Mutating a nanobody against a Paraburkholderia LprI domain protein

The target is a lysozyme inhibitor LprI N-terminal domain-containing protein from Paraburkholderia. The site is a largely helical surface with an adjoining loop.

Target sequence: MMQAIRKFIPLFALLFLVQANASQTTDPECLNHLGGGQGDVECYGGLTNMVVADSKSTYLKIFKTIPKNNPNSTRLKAYATAQDHDTQFCKLKMQAPSGWVSDSSAPLLNMYDAVYAECVYDLRKSENKFLHDVLDSINK

Starting nanobody: QVQLVETGGGLVQPGGSLRLSCTASGFTSSITFATWYRQAPGKQRELVAVIIDDGDRTNYTDSVRGRFTISRDNTKNMVYLQMNSLKPEDTAVYYCNVLFTSSWGQGTQVTVSS

Modelled complex:
């Protein structure tokens, strides 16, 4: 990225730590549990949003290949619905360490929120892999 | 590429209200985690509000608690910030972040003039 003019220039980790660019600390800190509560929630949240976006795209690609009135259209939709519902069970992981408290504590975005965010990410990543495996099978 | 578009800013008197909106252009799935940040001139960007997956978990920085409400509409991939009882110190550019990347939208200017 050698373009001199526009926003492509900033490359250095110390300047990025000020504010600008989390991508230069490129192993997401949450994968190594280095972000603290707030940092880890933000990191897992971003990873989750990206994976969910890719999963929805992948879902649509699969759906378009299923013939009309084929029962697998219903199965694919049911699978996606079940995955959406499964994320609620991550509250078990979040609330057990906090003594089964349903509210977040102060300060903003604490370590229990990070546990929840990580659990959601793991579930969405597994869904993504399943959908890609299905899609890849179609083209074989 | 995902692009963030913030709207709804403007000029209001102290005590007024504004509702900010955030859309993630090029992003077709439900927003699972979303935050609002703000940046006043000459200051670092600060976290304002957060909403997590099921909508039951929201939190706010102390200076806005009770006045601002973050919400989302997954059917429209929208995140909102309802700002009530606005104060001059709320004057800033407001940004959403639904992907924790280095890419930020243009933001939306909120000006609370006395």
């Amino acid at each position: 990225m050698m373009q001199a003019i526009r926003k492509f220039i900033p490359l250095f980790a110390l300047l990025f730590l000020v504010q600008a660019n989390a991508s230069q600390t490129t192993d997401p800190e949450c994968l190594n549990h280095l972000g603290g509560g707030q940092g880890d929630v933000e990191c897992y949240g971003g990873l989750t949003n990206m994976v969910v976006a890719d999963s929805k795209s992948t879902y649509l690609k699969i759906f378009k290949t299923i013939p009309k009135n084929n029962p697998n259209s219903t199965r694919l939709k049911a699978y996606a619905t079940a995955q959406d519902h499964d994320t609620q069970f991550c509250k078990l992981k979040m609330q057990a360490p906090s003594g089964w408290v349903s509210d977040s504590s102060a300060p903003l975005l604490n370590m229990y929120d990070a546990v929840y965010a990580e659990c959601v990410y793991d579930l969405r990543k597994s869904e993504n892999k399943f959908l890609h495996d299905v899609l890849d099978s179609i083209n074989k | 590429q995902v692009q963030l578009v913030e709207t709804g800013g403007g000029l209001v008197q102290p005590g007024g209200s504004l509702r900010l909106s955030c859309t993630a252009s090029g992003f077709t799935s439900s927003i699972t985690f979303a935050t609002w940040y703000r940046q006043a001139p000459g200051k670092q960007r600060e976290l304002v509000a957060v909403i997590i997956d099921d909508g039951d978990r929201t939190n706010y920085t102390d200076s806005v608690r009770g006045r601002f409400t973050i919400s989302r509409d997954n059917t429209k991939n929208m995140v909102y910030l309802q700002m009530n009882s606005l104060k001059p110190e709320d004057t800033a550019v407001y940004y959403c972040n639904v992907l924790f990347t280095s890419s930020w939208g243009q933001g939306t200017q909120v000006t609370v003039s006395s």

Residues are numbered sequentially along each chain and belong to the nanobody unless marked as the target's. All structures and binding outcomes here are computed, not measured. The starting design, our first lead, has no reliably modelled binding position.

We begin with T to I at position 32, in CDR1. Predicted recognition of the target improves. The complex now takes a defined shape, with I32 against target Y116 and V120. Replacing a hydroxyl with hydrocarbon probably suits this nonpolar patch. The mutant becomes the current lead.

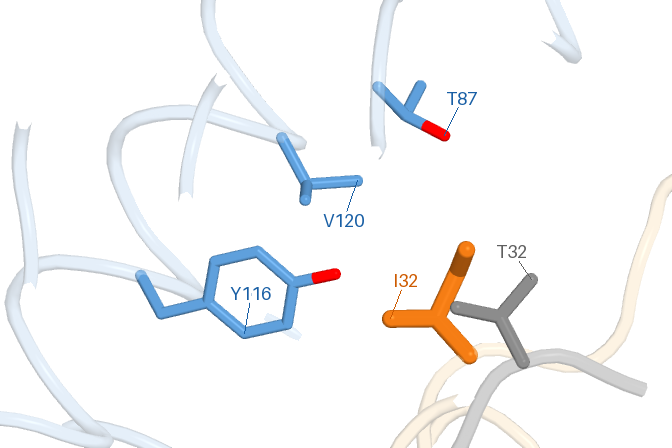
T32I near target T87, Y116 and V120, with the old binder overlaid on the new pose, the old side chain gray, the new orange and the target blue. Only one of the repeated predictions is pictured each time, with dashes for its possible hydrogen bonds; the description keeps to bonds found in a majority of the models.

Next come S to G at position 29 and F to L at 33, in CDR1, with G to D at 55, in CDR2. Together they appear to strongly disfavor predicted binding, leaving no reliable complex. S29 only grazed the target and G55 made no lasting contact, but F33 lay against target V41, Y116 and A117. Losing that ring could matter, though this mutant cannot separate the causes.

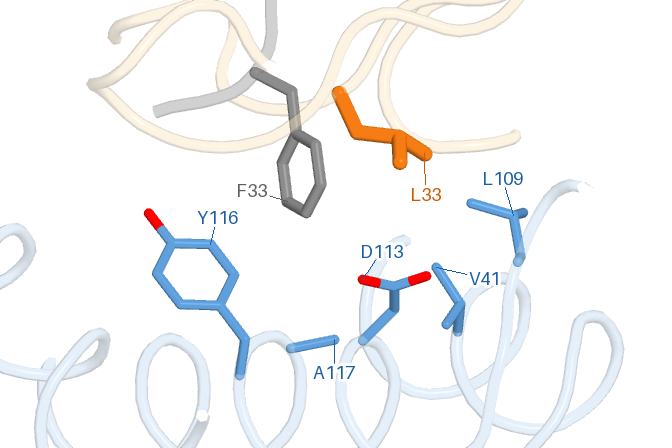
F33L with target V41, L109, D113, Y116 and A117.

The mutant with S to T at position 30, in CDR1, roughly ties the current lead on predicted affinity. Serine skims target D84 and R124, and threonine only R124, so the added methyl finds little to do. The lead stays, as it does after any tie.

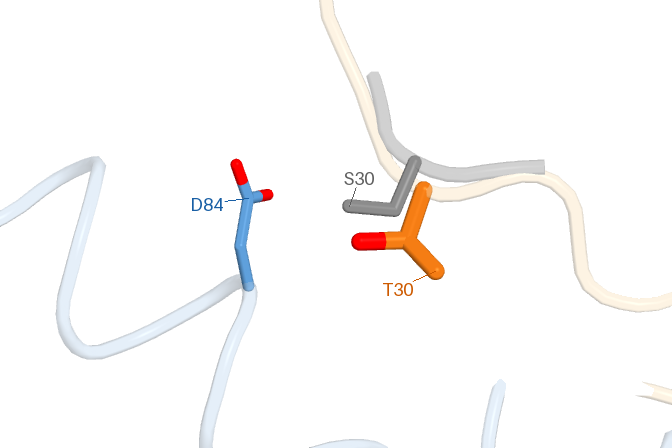
S30T with target D84.

Changing I to G at position 31, in CDR1, with I to Y at 52 and N to S at 59, in CDR2, makes the modelled binder stickier. Neither residue at 31 holds a contact. Where I52 met only target Y116, Y52 also reaches target K91 and M94 and hydrogen-bonds to target D113. S59 keeps its packing and hydrogen bond with target L108 but loses the bond to the target P107 backbone, while F33 leaves target A117. Tyrosine's ring and hydroxyl plausibly suit this mixed surface, but the credit is shared. All three mutations are carried forward.

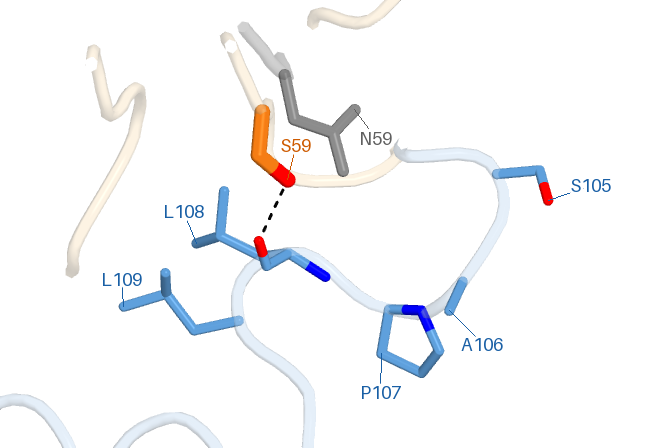
N59S beside target S105 through L109.

With S to R at position 30, the binder is expected to bind about as tightly. Arginine rests on target D84, and its backbone hydrogen-bonds to target R124. These contacts look better than serine's glancing ones, yet bring no clear gain.

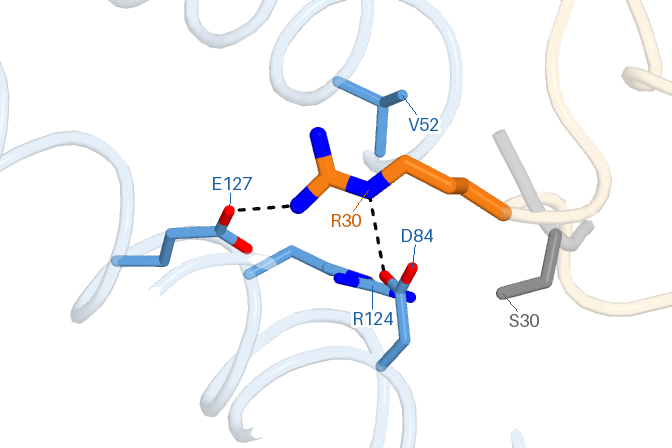
S30R with target V52, D84, R124 and E127.

If we revert I to T at position 32, the current lead is predicted to be roughly matched. Packing against target Y116, A117 and V120 disappears, while the S30 backbone gains a hydrogen bond to target R124. The isoleucine that helped earlier seems dispensable in this background, perhaps because CDR2 now provides more support. The lead keeps I32.

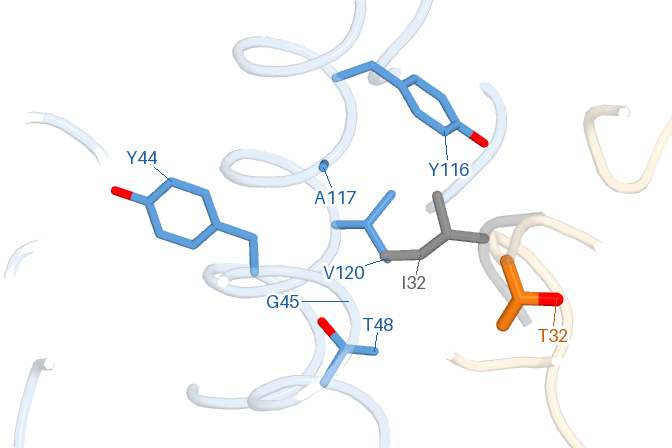
I32T with target Y116, A117 and V120.

With D to G at position 56, in CDR2, predicted recognition about equals the current lead's. A salt bridge to target K91 gives way to a faint contact with target S102, and F100 leaves target G45. The bridge may be expendable because D54 can also pair with that lysine.

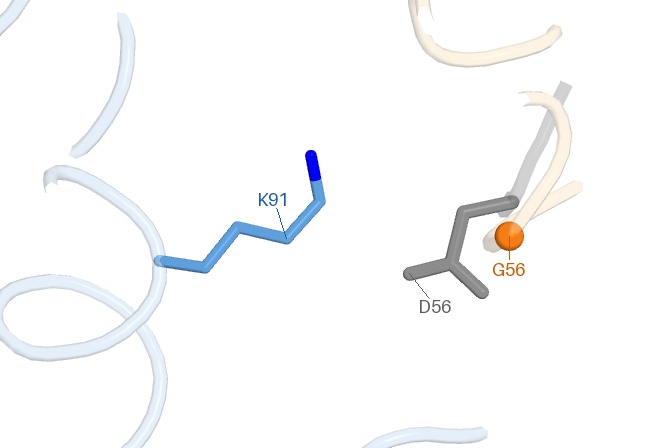
D56G with target K91.

Taken together, S to K at position 30, V to R at 50 in CDR2, and L to S at 99 in CDR3 appear to sharply disfavor modelled binding. No dependable complex remains. V50 sat against target L109, and L99 against target N49. Position 30 has already accepted a positive charge, so a long, charged arginine beside the target's leucine is a likelier culprit, though unproven.

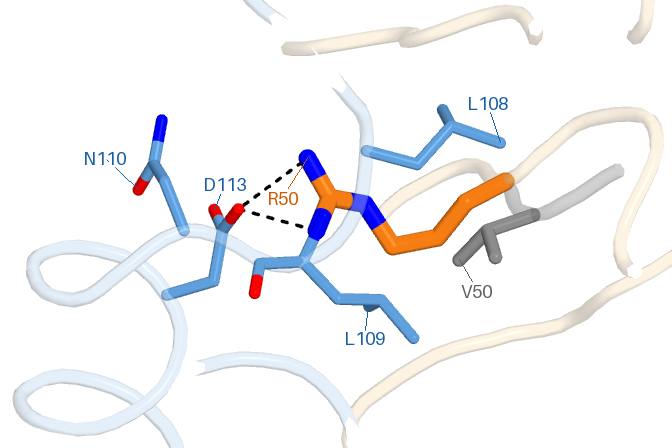
V50R with target L108, L109, N110 and D113.

The mutant with G to D at position 55 alone loses heavily on predicted affinity and has no settled position. Glycine made no stable contact, so contacts do not explain this. CDR2 may need its backbone freedom, or may not tolerate another acid among D53, D54 and D56. This mutation could by itself account for the earlier loss in which it took part.

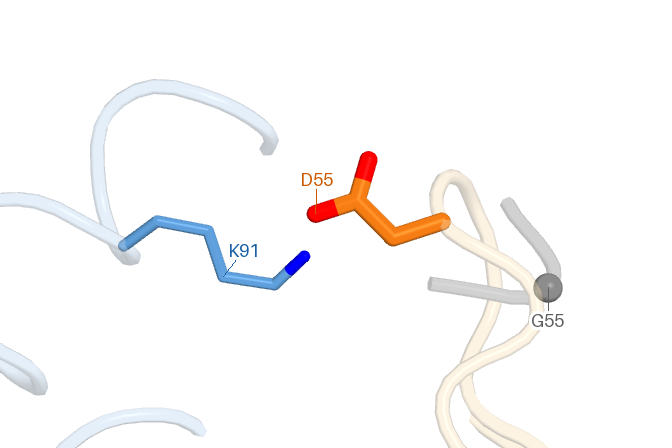
G55D overlaid on the earlier design's pose, with target K91.

Changing R to Y at position 57, in CDR2, makes the modelled binder less sticky. Arginine lay on target M94, hydrogen-bonded to the target D103 backbone and formed a salt bridge with target D113. Tyrosine merely rests on target S102 and D103, and S59 loses its hold on target L108. This acidic spot seems to prefer a long, positive side chain.

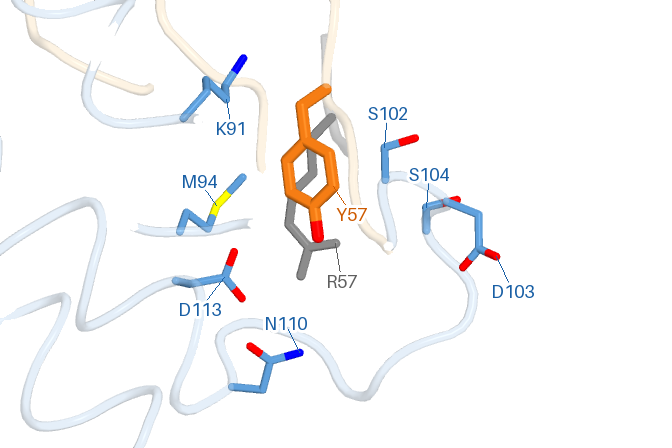
R57Y with target M94, S102, D103 and D113.

With Y to V at position 52, plus L to N at 99 and T to N at 101 in CDR3, binding is expected to be about as tight. Valine keeps only target Y116. N99 trades packing on target N49 for a hydrogen bond through its backbone, and position 101 still just brushes that residue. The D54 salt bridge to target K91 and the F100 contact with target G45 are lost. However, F33 gains target A117, F100 gains target L109, and D53 hydrogen-bonds to target Y116, which may compensate.

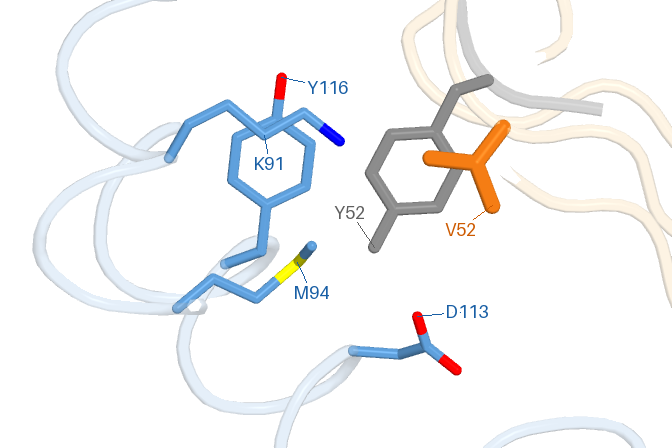
Y52V with target K91, M94, D113 and Y116.

If Y to D at position 52 goes ahead, the current lead is predicted to be by far the better binder. The mutant finds no reliable placement. Isoleucine, tyrosine and valine all offer target Y116 a nonpolar surface. Aspartate offers little, and would probably put a negative charge near target D113.

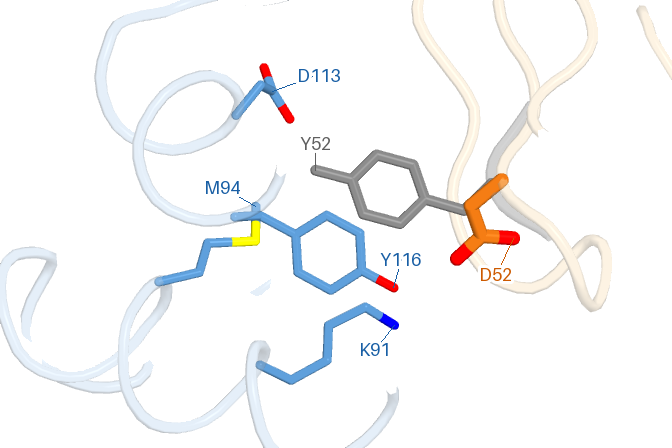
Y52D overlaid on the earlier design's pose, with target K91, M94, D113 and Y116.

With S to T at position 102, in CDR3, predicted recognition is essentially unchanged. Serine only grazes target N49 and threonine holds no contact, suggesting a peripheral position.

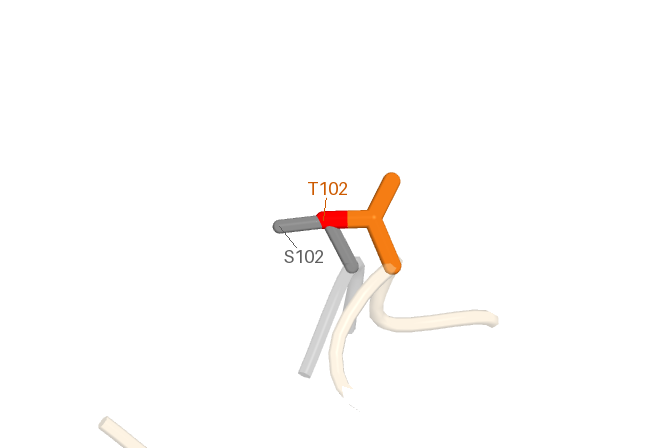
S102T, with no target residue near enough to draw.

On its own, T to V at position 28, in CDR1, appears neutral for predicted binding. Valine has a similar shape but no hydroxyl, and the hydrogen bond to target K56 vanishes. That bond evidently adds little here.

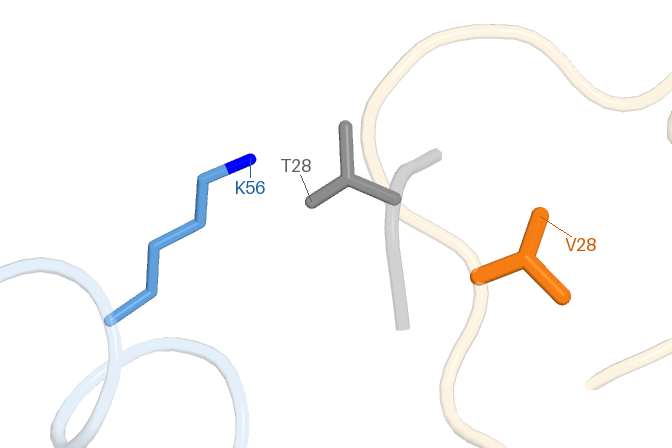
T28V with target K56.

The mutant combining V to W at position 50, R to S at 57 and F to S at 100, in CDR3, loses badly on predicted affinity. No credible complex forms. Tryptophan may crowd the space by target L109, S57 cannot replace arginine's salt bridge to target D113, and S100 lacks the ring that covered target V41, E42 and G45. Any of these could contribute.

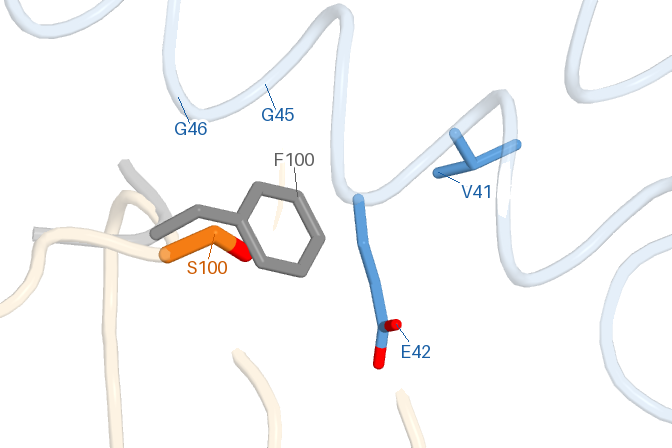
F100S overlaid on the earlier design's pose, with target V41, E42, G45 and G46.

Changing L to S at position 99 alone leaves the modelled binder about as sticky. Packing on target N49 fades to light contacts with target G45, G46 and N49. This tolerance strengthens the suspicion that R50 drove the earlier loss involving S99.

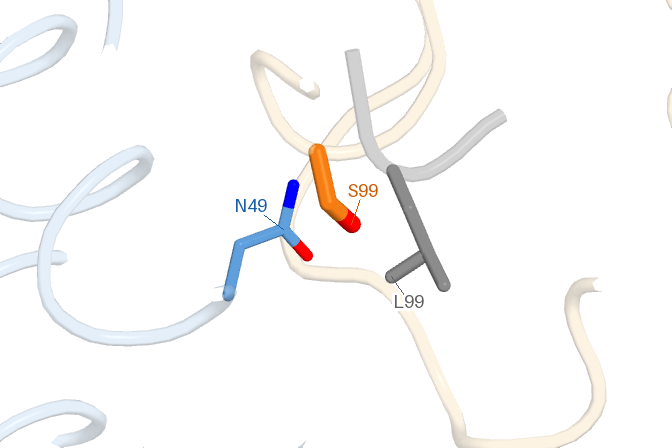
L99S with target N49.

With S to F at position 29, in CDR1, the binder is expected to bind much more tightly. Serine skimmed target V52, D84 and R124, yet phenylalanine makes no lasting target contact. Instead the nanobody shifts: I32 moves onto target N49 and V52, and the S30 backbone hydrogen-bonds to target K56. F33 leaves target V41, and framework L47 leaves target L108 and L109. Phenylalanine is common at this position in antibodies and may organize CDR1 from within. This mutant becomes the current lead.

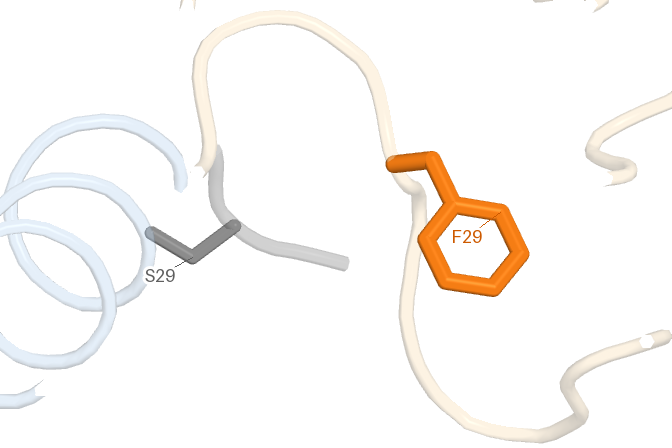
S29F with the old binder overlaid on the new pose and no target residue near enough to draw.

If we change I to P at position 32, D to S at 53 in CDR2, and L to W at 99, the current lead is predicted to bind far better than the mutant. The nanobody shifts again. Position 32 moves from target N49 and V52 to target Y116 and V120. S53 loses aspartate's hydrogen bonds to target T87 and Y116 and its packing on target V120. Position 99 leaves target E42, keeps target G45 and gains target T48 and N49. F33 trades target G45 for target V41 and Y116, L47 regains target L108, and both T28 and S30 release target K56. The new contacts apparently cannot repay these losses, but no single mutation can be blamed.

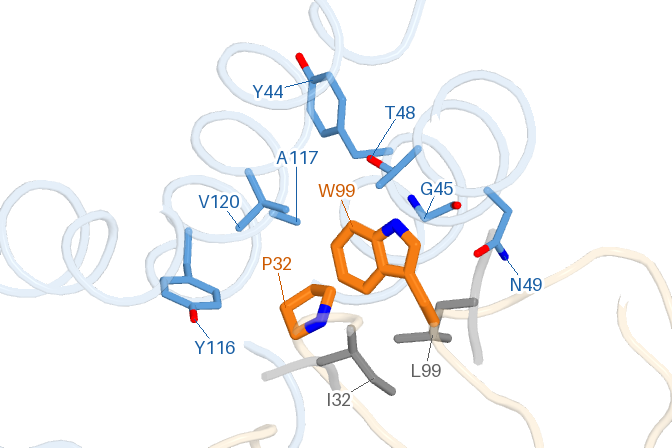
L99W and I32P with the old binder overlaid on the new pose, near target G45, T48, N49, Y116 and V120.

The best design therefore carries F29, G31, I32, Y52 and S59. It has a confidently modelled interface and is predicted to bind far better than the start.

Final nanobody: QVQLVETGGGLVQPGGSLRLSCTASGFTFSGIFATWYRQAPGKQRELVAVIYDDGDRTSYTDSVRGRFTISRDNTKNMVYLQMNSLKPEDTAVYYCNVLFTSSWGQGTQVTVSS

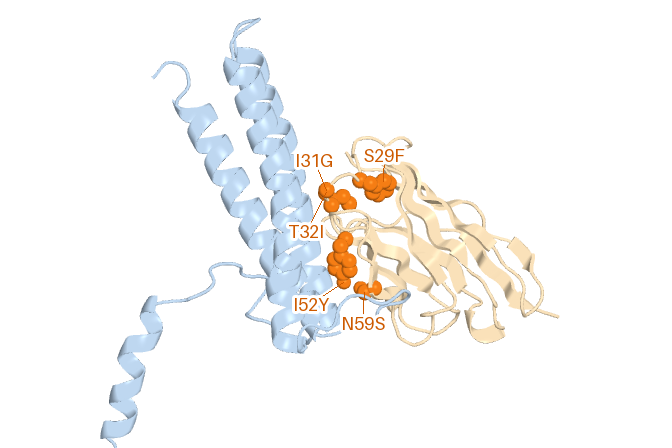
The final complex, with the target pale blue, the binder pale orange and the changed side chains as orange spheres.

For this target, the predictions favor nonpolar coverage of the helices, supported by well-placed polar groups. I32 covers target N49 and V52, F33 covers target G45, A117 and V120, and F100 covers target G46, N49 and M50. Compact V50 and aromatic Y52 meet target V41, with Y52 also against target D113 and Y116. Positive R57 pairs with target D103 and D113, D54 pairs with target K91, and D53 hydrogen-bonds to target T87 and Y116. S59 and framework Y60, D62 and R65 hold the target loop from A106 to L109. The support for F33, V50, D53 and F100 rests on contacts and combined mutations only.

The predictions also favor phenylalanine at 29 and glycine at 55, probably for loop shape. Positions 28, 30, 56, 99 and 102 tolerated substitution, though only tested singly before the shift that came with F29. Avoid aspartate at 52 or 55 and tyrosine at 57, and be wary of large side chains at 50.